Designing an antibody Fv against a PepSY domain-containing protein

Our target was a bacterial PepSY domain-containing protein, or possibly one domain of it. The site was a set of strands and neighbouring loops, with charged side chains among hydrophobic ones.

Here is the target: MRLVWLVIAMWGMMGAASAQSATAALQNCLPPREMQEAVASKGVVAPAMAVMTARRQVPNADVVRANLCRSSDTLVYVIMALQKDGRIVQVMIDGSTGRVKSVH

And here is the starting Fv: VH: QVQLVQSGAEVKKPGSSVKVSCKASGYNFDGFATNWVRQAPGQGLEYLGIISLRSGKSNYNEKFKGRVTITADKSTSTAYMELSSLRSEDTAVYYCARENVIELNEDDVSEVWGQGTMVTVSS VL: DVVMTQSPLSLPVTLGQPASISCRSSQSLHEGKFFAFLYWFQQRPGQSPRRLIYQVSHRDSGVPDRFSGSGSGTDFTLKISRVEAEDVGVYYCMQADNSGITFGQGTKLEIK

Predicted starting complex, target first:
Amino acid sequence: MRLVWLVIAMWGMMGAASAQSATAALQNCLPPREMQEAVASKGVVAPAMAVMTARRQVPNADVVRANLCRSSDTLVYVIMALQKDGRIVQVMIDGSTGRVKSVH
Amino acid sequence: QVQLVQSGAEVKKPGSSVKVSCKASGYNFDGFATNWVRQAPGQGLEYLGIISLRSGKSNYNEKFKGRVTITADKSTSTAYMELSSLRSEDTAVYYCARENVIELNEDDVSEVWGQGTMVTVSS
Amino acid sequence: DVVMTQSPLSLPVTLGQPASISCRSSQSLHEGKFFAFLYWFQQRPGQSPRRLIYQVSHRDSGVPDRFSGSGSGTDFTLKISRVEAEDVGVYYCMQADNSGITFGQGTKLEIK
């Protein structure tokens, strides 16, 4: 009885996860206080670490805007960096690992 | 307290240039970017460009490329916006604005605007 | 460039009643690889603009809880649950992406 109930719950959650859309948007960015709470709970790398990673990825670029944003059930740093030639690029960094996910 | 103080109102003739200053105090100038925005009388807000105060590099709205120059002087904590080849359509209040830079670990000032600088272009 | 279109452009409201302002983008702000930040600003008569809402739904420091933002994709809304006399002014939505900043035309809120 208990085993059957637990199996149904796990399959329901797995089914919901597998239905995720490829167009899931980064829409809910955290305010600074909630970001600080996420850092303090060790759910994400420190913002300074994400900024340093972005600067290594885009040499001689400067960060002009940055937020920690939710993507599905993960947190992603969205960093806008001003390049040498005056263009702005977006560097997306996985909040939990600090690794670059994409550059646009 | 954090403040952006802009230079005073200016009256200019068509074909001339104007340079508006924006002096920052009460925070680390290097860690912030400054946006420039204008507002013609009775009209909405229009973006001009941004400068990284760390490097002095700028990005401009395509509409104003070739006429606008945005610069900074770290030693005086001052950003500048210069608009050339002025026309009557450039009559507006010009604002500088700063927003949060995420690299600060503390709860930072979320955003600050200068008081605005009226530029009147008339013959 | 992303075009931000507000409606209504003029919004007369009775004190204590709710108000709603719509902002529509010409393309999805978060579709695919493209990401844009969405903000709401208030400009009281004779003052500089003030940010009310950042990233769709987060109130800035000192903004009363009667203000709320919502939306996704191309459609975004600013709501005021009970309009007060101090809410008179012009409201702007704004998007910021790697091409720059685009404002809506503004919505003038007045007390009837």
């Amino acid at each position: 009885m208990r085993l059957v109930w637990l199996v149904i719950a796990m399959w329901g959650m797995m089914g919901a996860a597998s239905a995720q859309s490829a167009t899931a948007a980064l829409q809910n960015c955290l305010p600074p206080r909630e970001m600080q709470e996420a850092v303090a709970s060790k759910g994400v790398v420190a913002p300074a670490m994400a900024v340093m990673t972005a600067r290594r990825q885009v040499p001689n670029a400067d960060v002009v805007r940055a937020n920690l944003c939710r993507s599905s059930d993960t947190l992603v740093y969205v960093i806008m960096a001003l390049q040498k030639d005056g263009r702005i690029v977006q560097v997306m960094i996985d909040g939990s690992t600090g690794r670059v996910k994409s550059v646009h | 307290q954090v403040q952006l103080v802009q230079s005073g109102a200016e009256v200019k003739k068509p074909g001339s240039s104007v340079k508006v200053s924006c002096k920052a105090s009460g925070y680390n100038f290097d860690g912030f970017a400054t946006n420039w925005v204008r507002q013609a009388p009775g009209q909405g807000l229009e973006y001009l460009g941004i400068i990284s105060l760390r490097s002095g590099k700028s990005n401009y709205n395509e509409k104003f490329k070739g006429r606008v120059t945005i610069t900074a002087d770290k030693s005086t904590s001052t950003a500048y916006m210069e608009l050339s080849s002025l026309r009557s359509e450039d009559t507006a209040v010009y604002y500088c604005a700063r927003e949060n830079v995420i690299e600060l670990n503390e709860d930072d000032v979320s955003e600050v605007w200068g008081q605005g600088t009226m530029v009147t272009v008339s013959s | 460039d992303v075009v931000m279109t507000q409606s209504p452009l003029s919004l007369p409201v009775t004190l204590g009643q709710p108000a709603s302002i719509s902002c529509r983008s010409s393309q999805s702000l978060h579709e695919g690889k493209f990401f844009a930040f969405l903000y709401w600003f208030q400009q009281r008569p004779g003052q500089s603009p003030r940010r009310l809402i950042y990233q769709v739904s987060h109130r800035d420091s000192g903004v009363p809880d009667r203000f709320s933002g919502s939306g996704s994709g191309t459609d975004f809304t600013l709501k005021i649950s009970r309009v007060e006399a101090e809410d008179v002014g012009v409201y702007y939505c704004m998007q910021a992406d790697n091409s720059g900043i685009t404002f809506g035309q503004g919505t003038k809120l007045e007390i009837k």

Binder residues carry HC or LC, for heavy or light chain, and all others are the target's. Numbering runs sequentially along each chain, without an antibody scheme. Every structure was modelled, and every verdict on binding was a prediction from the modelled interface, never a measurement.

At the outset, the HC met Asp62, Val64 and Arg65, while LC aromatic rings lay against Leu26, Val78 and Met80. Each variant was built on, and compared with, the best design so far, which we'll call the reference.

1. We began with HC N100Q, in CDR-H3, where the asparagine had no lasting hold on the target. The swap was predicted to leave the Fv about as good a binder, so the reference stood. The pose moved, but glutamine found no steady partner either, which probably explains the tie.

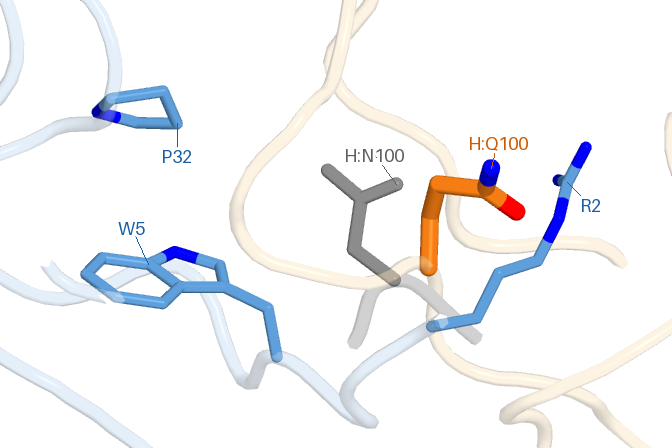
HC N100Q, with the old side chain gray, the new one orange, and target Arg2, Trp5 and Pro32 blue. The close-ups each come from a single predicted structure, whose polar contacts are dashed; only those that persist from model to model count as bonds in the text.

2. LC N98I replaced a CDR-L3 asparagine that rested on Ile88. The reference was predicted to remain the better binder. The variant could not be placed reliably, so its contacts, and the reason a branched hydrophobic side chain fared worse, remained uncertain.

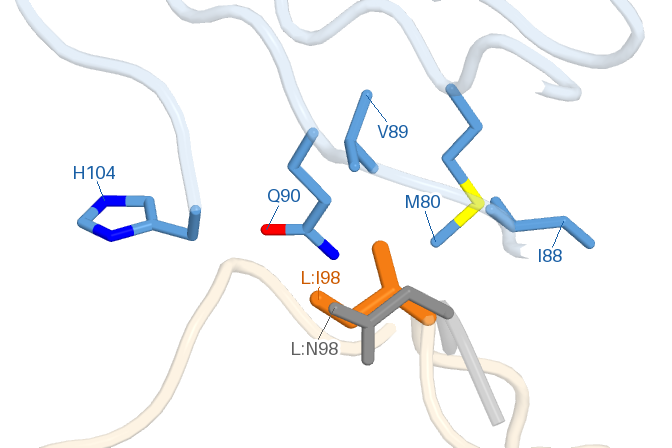
LC N98I laid onto the earlier pose, with Met80, Ile88 and Gln90.

3. LC F34V removed a CDR-L1 ring that made no consistent contact. Predicted affinity was retained, and the reference stayed. The valine touched His104, while LC Phe37 reached Cys29 and LC Gln55 reached Asn28. The ring seemed dispensable, and the added contacts brought no clear benefit.

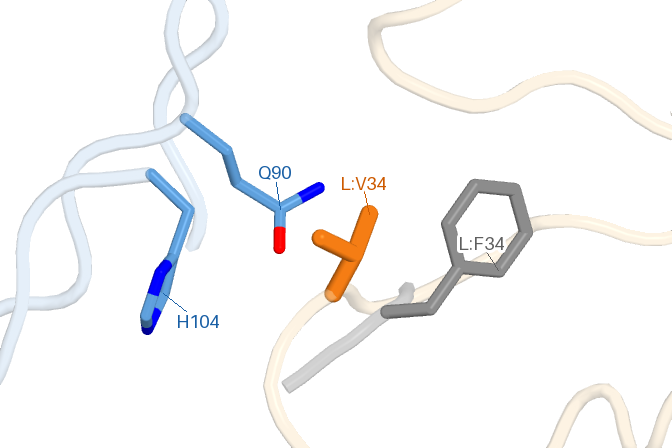
LC F34V beside Gln90 and His104.

4. HC K57N/N100Q paired two swaps. In CDR-H2, the lysine had hydrogen-bonded to the Asn60 backbone and lain against Leu82 and Lys84, while HC Asn100 had no steady partner. Together they made the Fv a far stronger predicted binder, and this became the reference. HC Asn57 bonded to the backbones of both Asn60 and Leu82 and nestled against Leu82, Gln83 and Lys84. HC Ser55 added a backbone hydrogen bond to Asp62, and HC Gln100 only grazed Val64. Since HC N100Q alone had tied, the gain pointed to HC K57N, though the two may have cooperated. A short amide plausibly suited the exposed backbone and removed a positive charge beside Lys84.

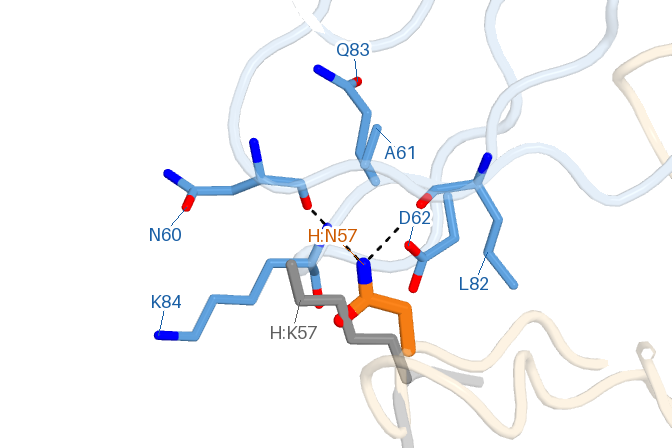
HC K57N with Asn60, Leu82, Gln83 and Lys84, the earlier binder laid onto the variant's pose.

5. LC F37Y added a hydroxyl to a CDR-L1 ring seated among Cys29, Arg65, Asn67, Val78 and Met80. The reference remained the better binder in the prediction. Tyrosine hydrogen-bonded to Asn67 but left Cys29 and Val78, and the pose shifted, costing contacts in both chains. Accommodating the hydroxyl probably disturbed a snug hydrophobic fit.

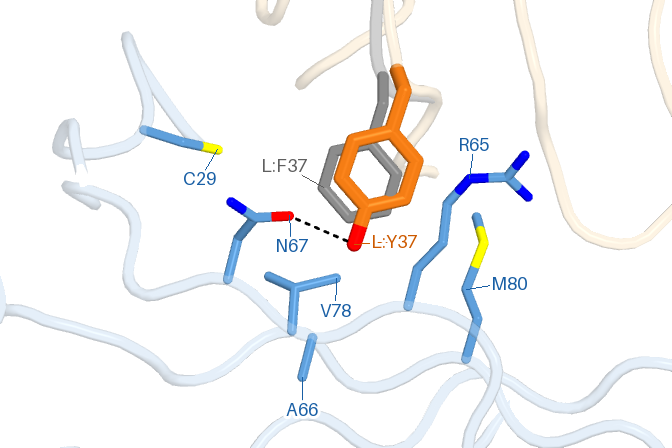
LC F37Y among Cys29, Arg65, Asn67, Val78 and Met80.

6. HC N59Q lengthened a CDR-H2 amide that bonded to the Gly86 backbone and touched Ile88. Predicted affinity improved, giving us a new reference. Glutamine kept both contacts and also packed against Gly86. LC Asn98 gained a bond to the Ile88 backbone, while LC Lys33 lost its bond to His104. The extra methylene may have filled space without sacrificing the amide's hydrogen bond.

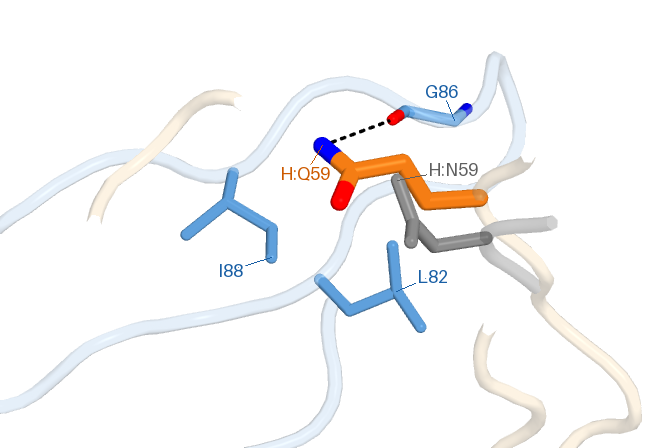
HC N59Q with Leu82, Gly86 and Ile88.

7. HC L104I/LC Y54F changed a CDR-H3 leucine lying against Pro47, Ala66, Asn67 and Tyr77, and a framework tyrosine on Pro31 and Pro32. The swaps left an about equally good predicted binder and were not kept. Isoleucine touched Met35 instead, HC Ile102 took up Pro47, and phenylalanine held both prolines. The packing seemed to redistribute, though neither swap's effect was isolated.

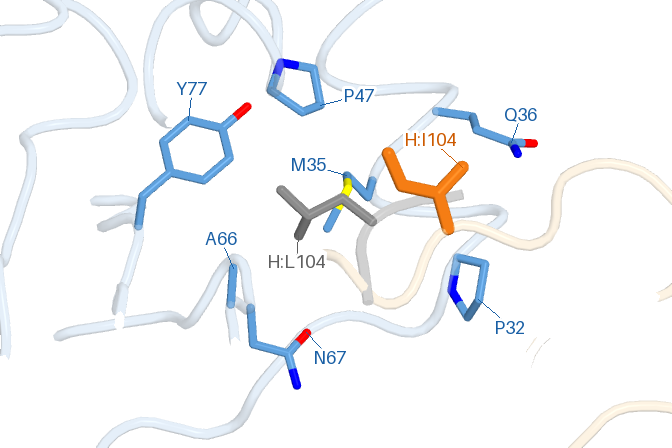
HC L104I with Met35, Pro47, Ala66, Asn67 and Tyr77.

8. LC K33D reversed the charge of a CDR-L1 residue leaning on His104. The reference was matched in predicted binding and stayed in place. Aspartate touched Ser102 and His104 and made a backbone hydrogen bond to Gln90, but LC Gln55 left Asn67 and LC Asn98 lost its bond to Ile88. Gains and losses may have cancelled.

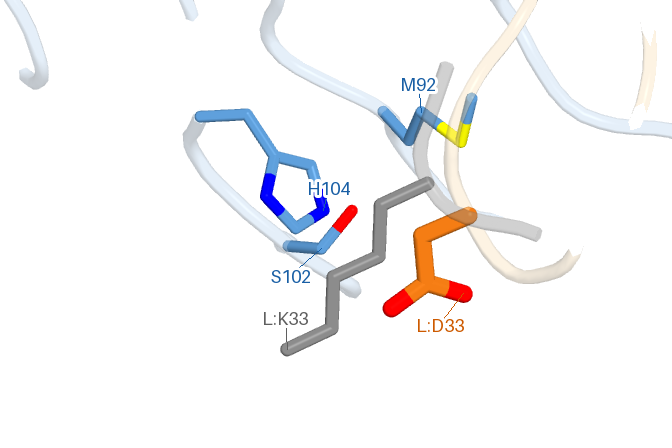
LC K33D near Met92, Ser102 and His104.

9. LC Q55V shortened a CDR-L2 side chain touching Cys29 and Asn67. Computed affinity held level, and the swap was set aside. Valine kept only Cys29, suggesting that neither the amide nor its reach to Asn67 mattered much.

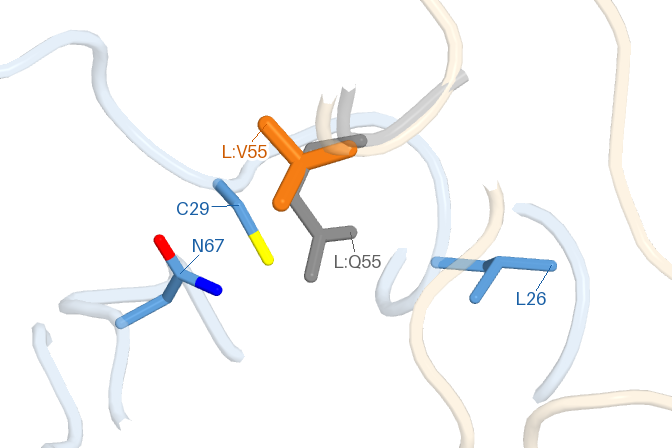
LC Q55V with Leu26, Cys29 and Asn67.

10. LC K33R revisited the lysine on His104, this time preserving the charge. The Fv was expected to bind about equally well, so the reference was unchanged. Arginine also rested on His104. With lysine, aspartate and arginine all comparable, charge appeared to matter little here.

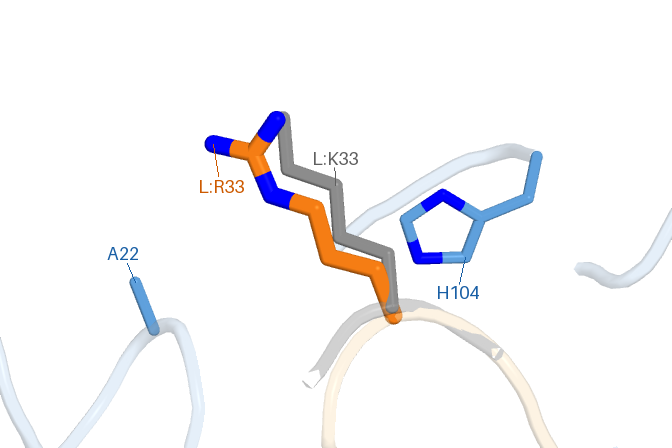
LC K33R near Ala22 and His104.

11. HC N57R replaced the amide that bonded to the Asn60 and Leu82 backbones and lay along Leu82 to Lys84. The reference was predicted to bind better, and stayed. Arginine kept those bonds and added packing against Asn60 and Asp62, but its neighbours paid: HC Ile50 left Val64, HC Ser52 stopped packing against Asp62, and HC Gln59 lost its Gly86 bond. A long cation probably crowded the loop.

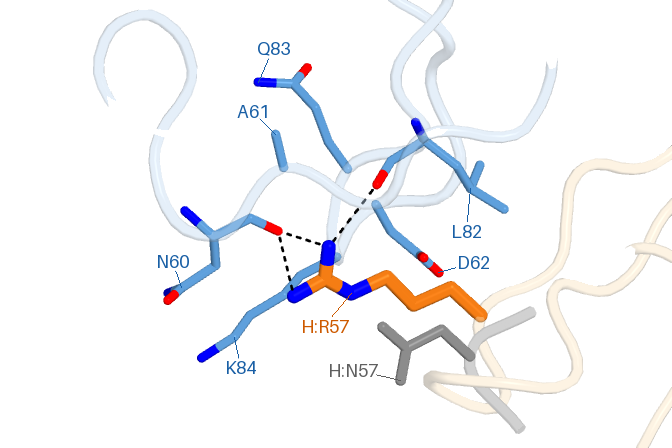
HC N57R with Asn60, Asp62, Leu82 and Lys84.

12. LC S57Q enlarged a CDR-L2 serine with no regular target contact. Predicted affinity was retained, as was the reference. Glutamine likewise found no partner, presumably lying outside the interface. Elsewhere, LC Lys33 regained its bond to His104 and LC Asn98 lost its bond to Ile88.

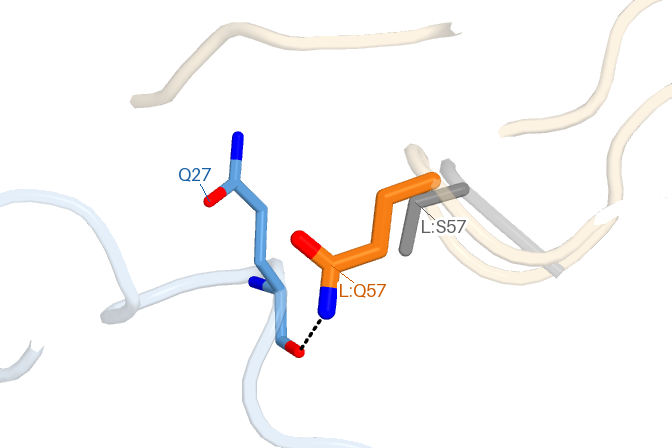
LC S57Q with Gln27.

13. HC E103K reversed a CDR-H3 charge that had only brushed Ala66 and Asn67. The swap made the Fv a stronger predicted binder, and the variant became the reference. Lysine settled on Pro32, HC Val101 formed a backbone-to-backbone hydrogen bond with Ala66, and HC Leu104 made a backbone bond to Gln36, although HC Glu99 stopped packing against Arg65. The lysine formed no salt bridge, so the benefit probably came from a better-seated loop.

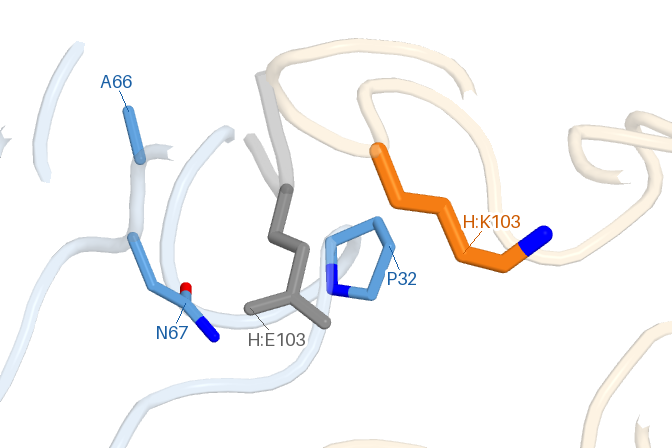
HC E103K with Pro32, Ala66 and Asn67.

14. HC N57R came up again on this updated reference, where asparagine still bridged the Asn60 and Leu82 backbones. The reference remained the better predicted binder. Arginine kept the bond to Asn60 but not to Leu82, and HC Gln59 again lost its Gly86 bond. That repeated loss suggested that bulk here interfered with the neighbouring glutamine.

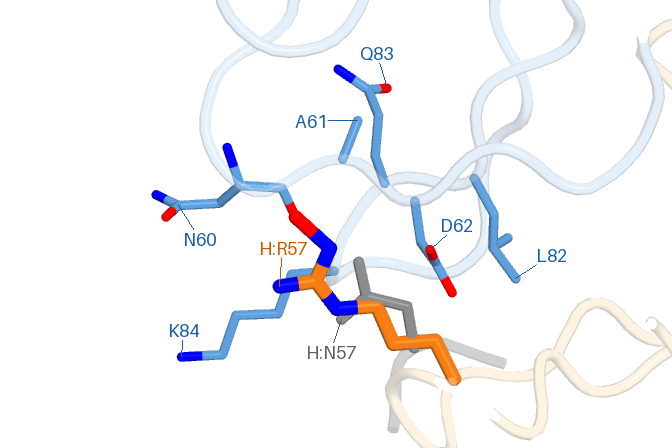
HC N57R among Asn60, Leu82, Gln83 and Lys84.

15. LC D97R replaced a CDR-L3 aspartate that just skimmed Met80 and Ile88. Predicted affinity fell sharply, and the swap was dropped. Arginine hardly reached Met80, the pose changed, and both HC Asn35 and LC Ile101 lost hold of Arg65. The aspartate may have supported the loop's shape or the electrostatics around Arg65, so little direct contact did not mean freedom to change.

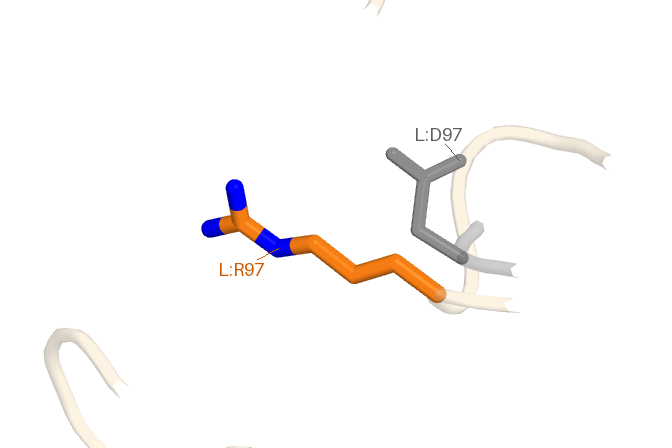
LC D97R, the earlier binder laid onto the variant's pose, with no target residue near enough to draw.

16. LC H58W enlarged a CDR-L2 ring that bonded to the Cys29 backbone and sat on Pro31. This left a weaker predicted binder and was not carried forward. Tryptophan kept both contacts, but HC Glu106 lost its salt bridge to Arg33, HC Lys103 left Pro32 and LC Phe37 left Met80. The bigger ring may have displaced nearby loops, at a cost that new CDR-H3 packing did not repay.

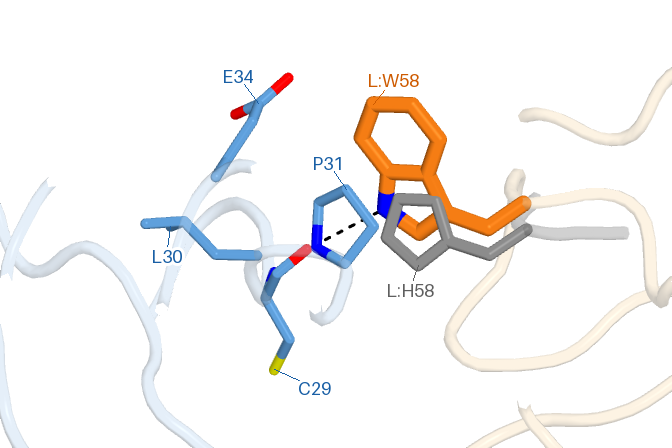
LC H58W with Cys29, Leu30, Pro31 and Glu34.

17. HC N105L changed a CDR-H3 asparagine in faint contact with Pro32 and Gln36. The reference kept its place as the better predicted binder. Leucine reached Pro47 and HC Leu104 gained packing, but HC Asn35 lost its Arg65 bond and CDR-H2 lost packing against Arg55 and Asp62. The new hydrophobic contacts apparently came at the expense of more useful ones.

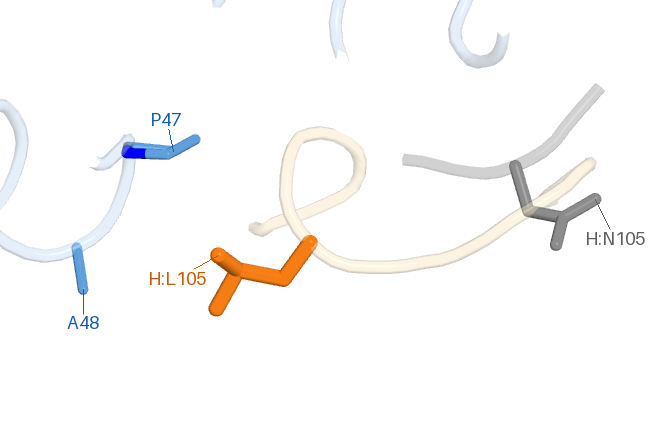
HC N105L with Pro47 and Ala48, the earlier binder laid onto the variant's pose.

18. HC N35D put a charge on the CDR-H1 residue that hydrogen-bonded to Arg65. Predicted affinity diminished, and the reference stood. Aspartate did form a salt bridge with Arg65, but the backbone bond between HC Val101 and Ala66 disappeared. That loss, perhaps with the cost of stripping water from a carboxylate, may have outweighed the ion pair.

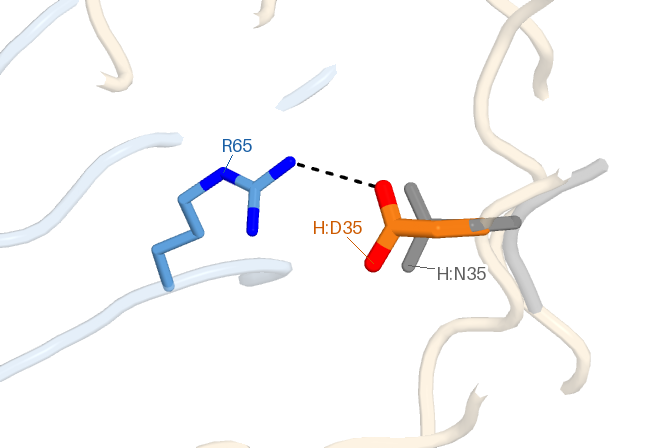
HC N35D with Arg65.

So the best design was variant 13, carrying HC K57N/N59Q/N100Q/E103K with the LC unchanged. It was predicted to bind far better than the start, with a confidently modelled interface.

Here is its sequence: VH: QVQLVQSGAEVKKPGSSVKVSCKASGYNFDGFATNWVRQAPGQGLEYLGIISLRSGNSQYNEKFKGRVTITADKSTSTAYMELSSLRSEDTAVYYCAREQVIKLNEDDVSEVWGQGTMVTVSS VL: DVVMTQSPLSLPVTLGQPASISCRSSQSLHEGKFFAFLYWFQQRPGQSPRRLIYQVSHRDSGVPDRFSGSGSGTDFTLKISRVEAEDVGVYYCMQADNSGITFGQGTKLEIK

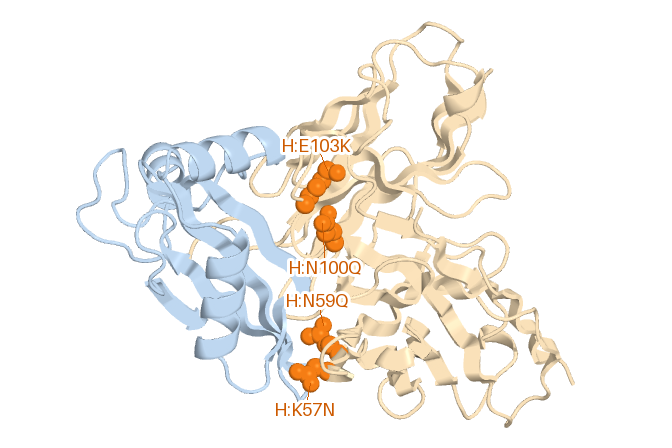
The whole final complex, target pale blue and binder pale orange, with side chains that differ from the start as orange spheres.

What, then, did this target want? The predictions favored neutral amides fitted to its exposed backbone: a short HC Asn57 for Asn60 and Leu82, and a longer HC Gln59 for Gly86. They preferred lysine to glutamate at HC 103, with CDR-H3 bonded to the Ala66 backbone and HC Glu106 paired with Arg33. Around these, HC Ser52 and HC Arg54 held Asp62, HC Ala33 and HC Ile50 covered Val64, and neutral HC Asn35 met Arg65. LC Phe35 and LC Phe37 covered the hydrophobic patch around Val78, and LC His58 bonded to the Cys29 backbone.

LC positions 33, 34, 55 and 57 tolerated the swaps tried. The predictions disfavored arginine at HC 57 and especially LC 97, larger rings at LC 37 and LC 58, an acid at HC 35, and hydrophobic replacements for HC Asn105 or, less certainly, LC Asn98. Above all, they favored side chains that fitted while preserving their neighbours' hold on Arg65, Ala66 and Gly86.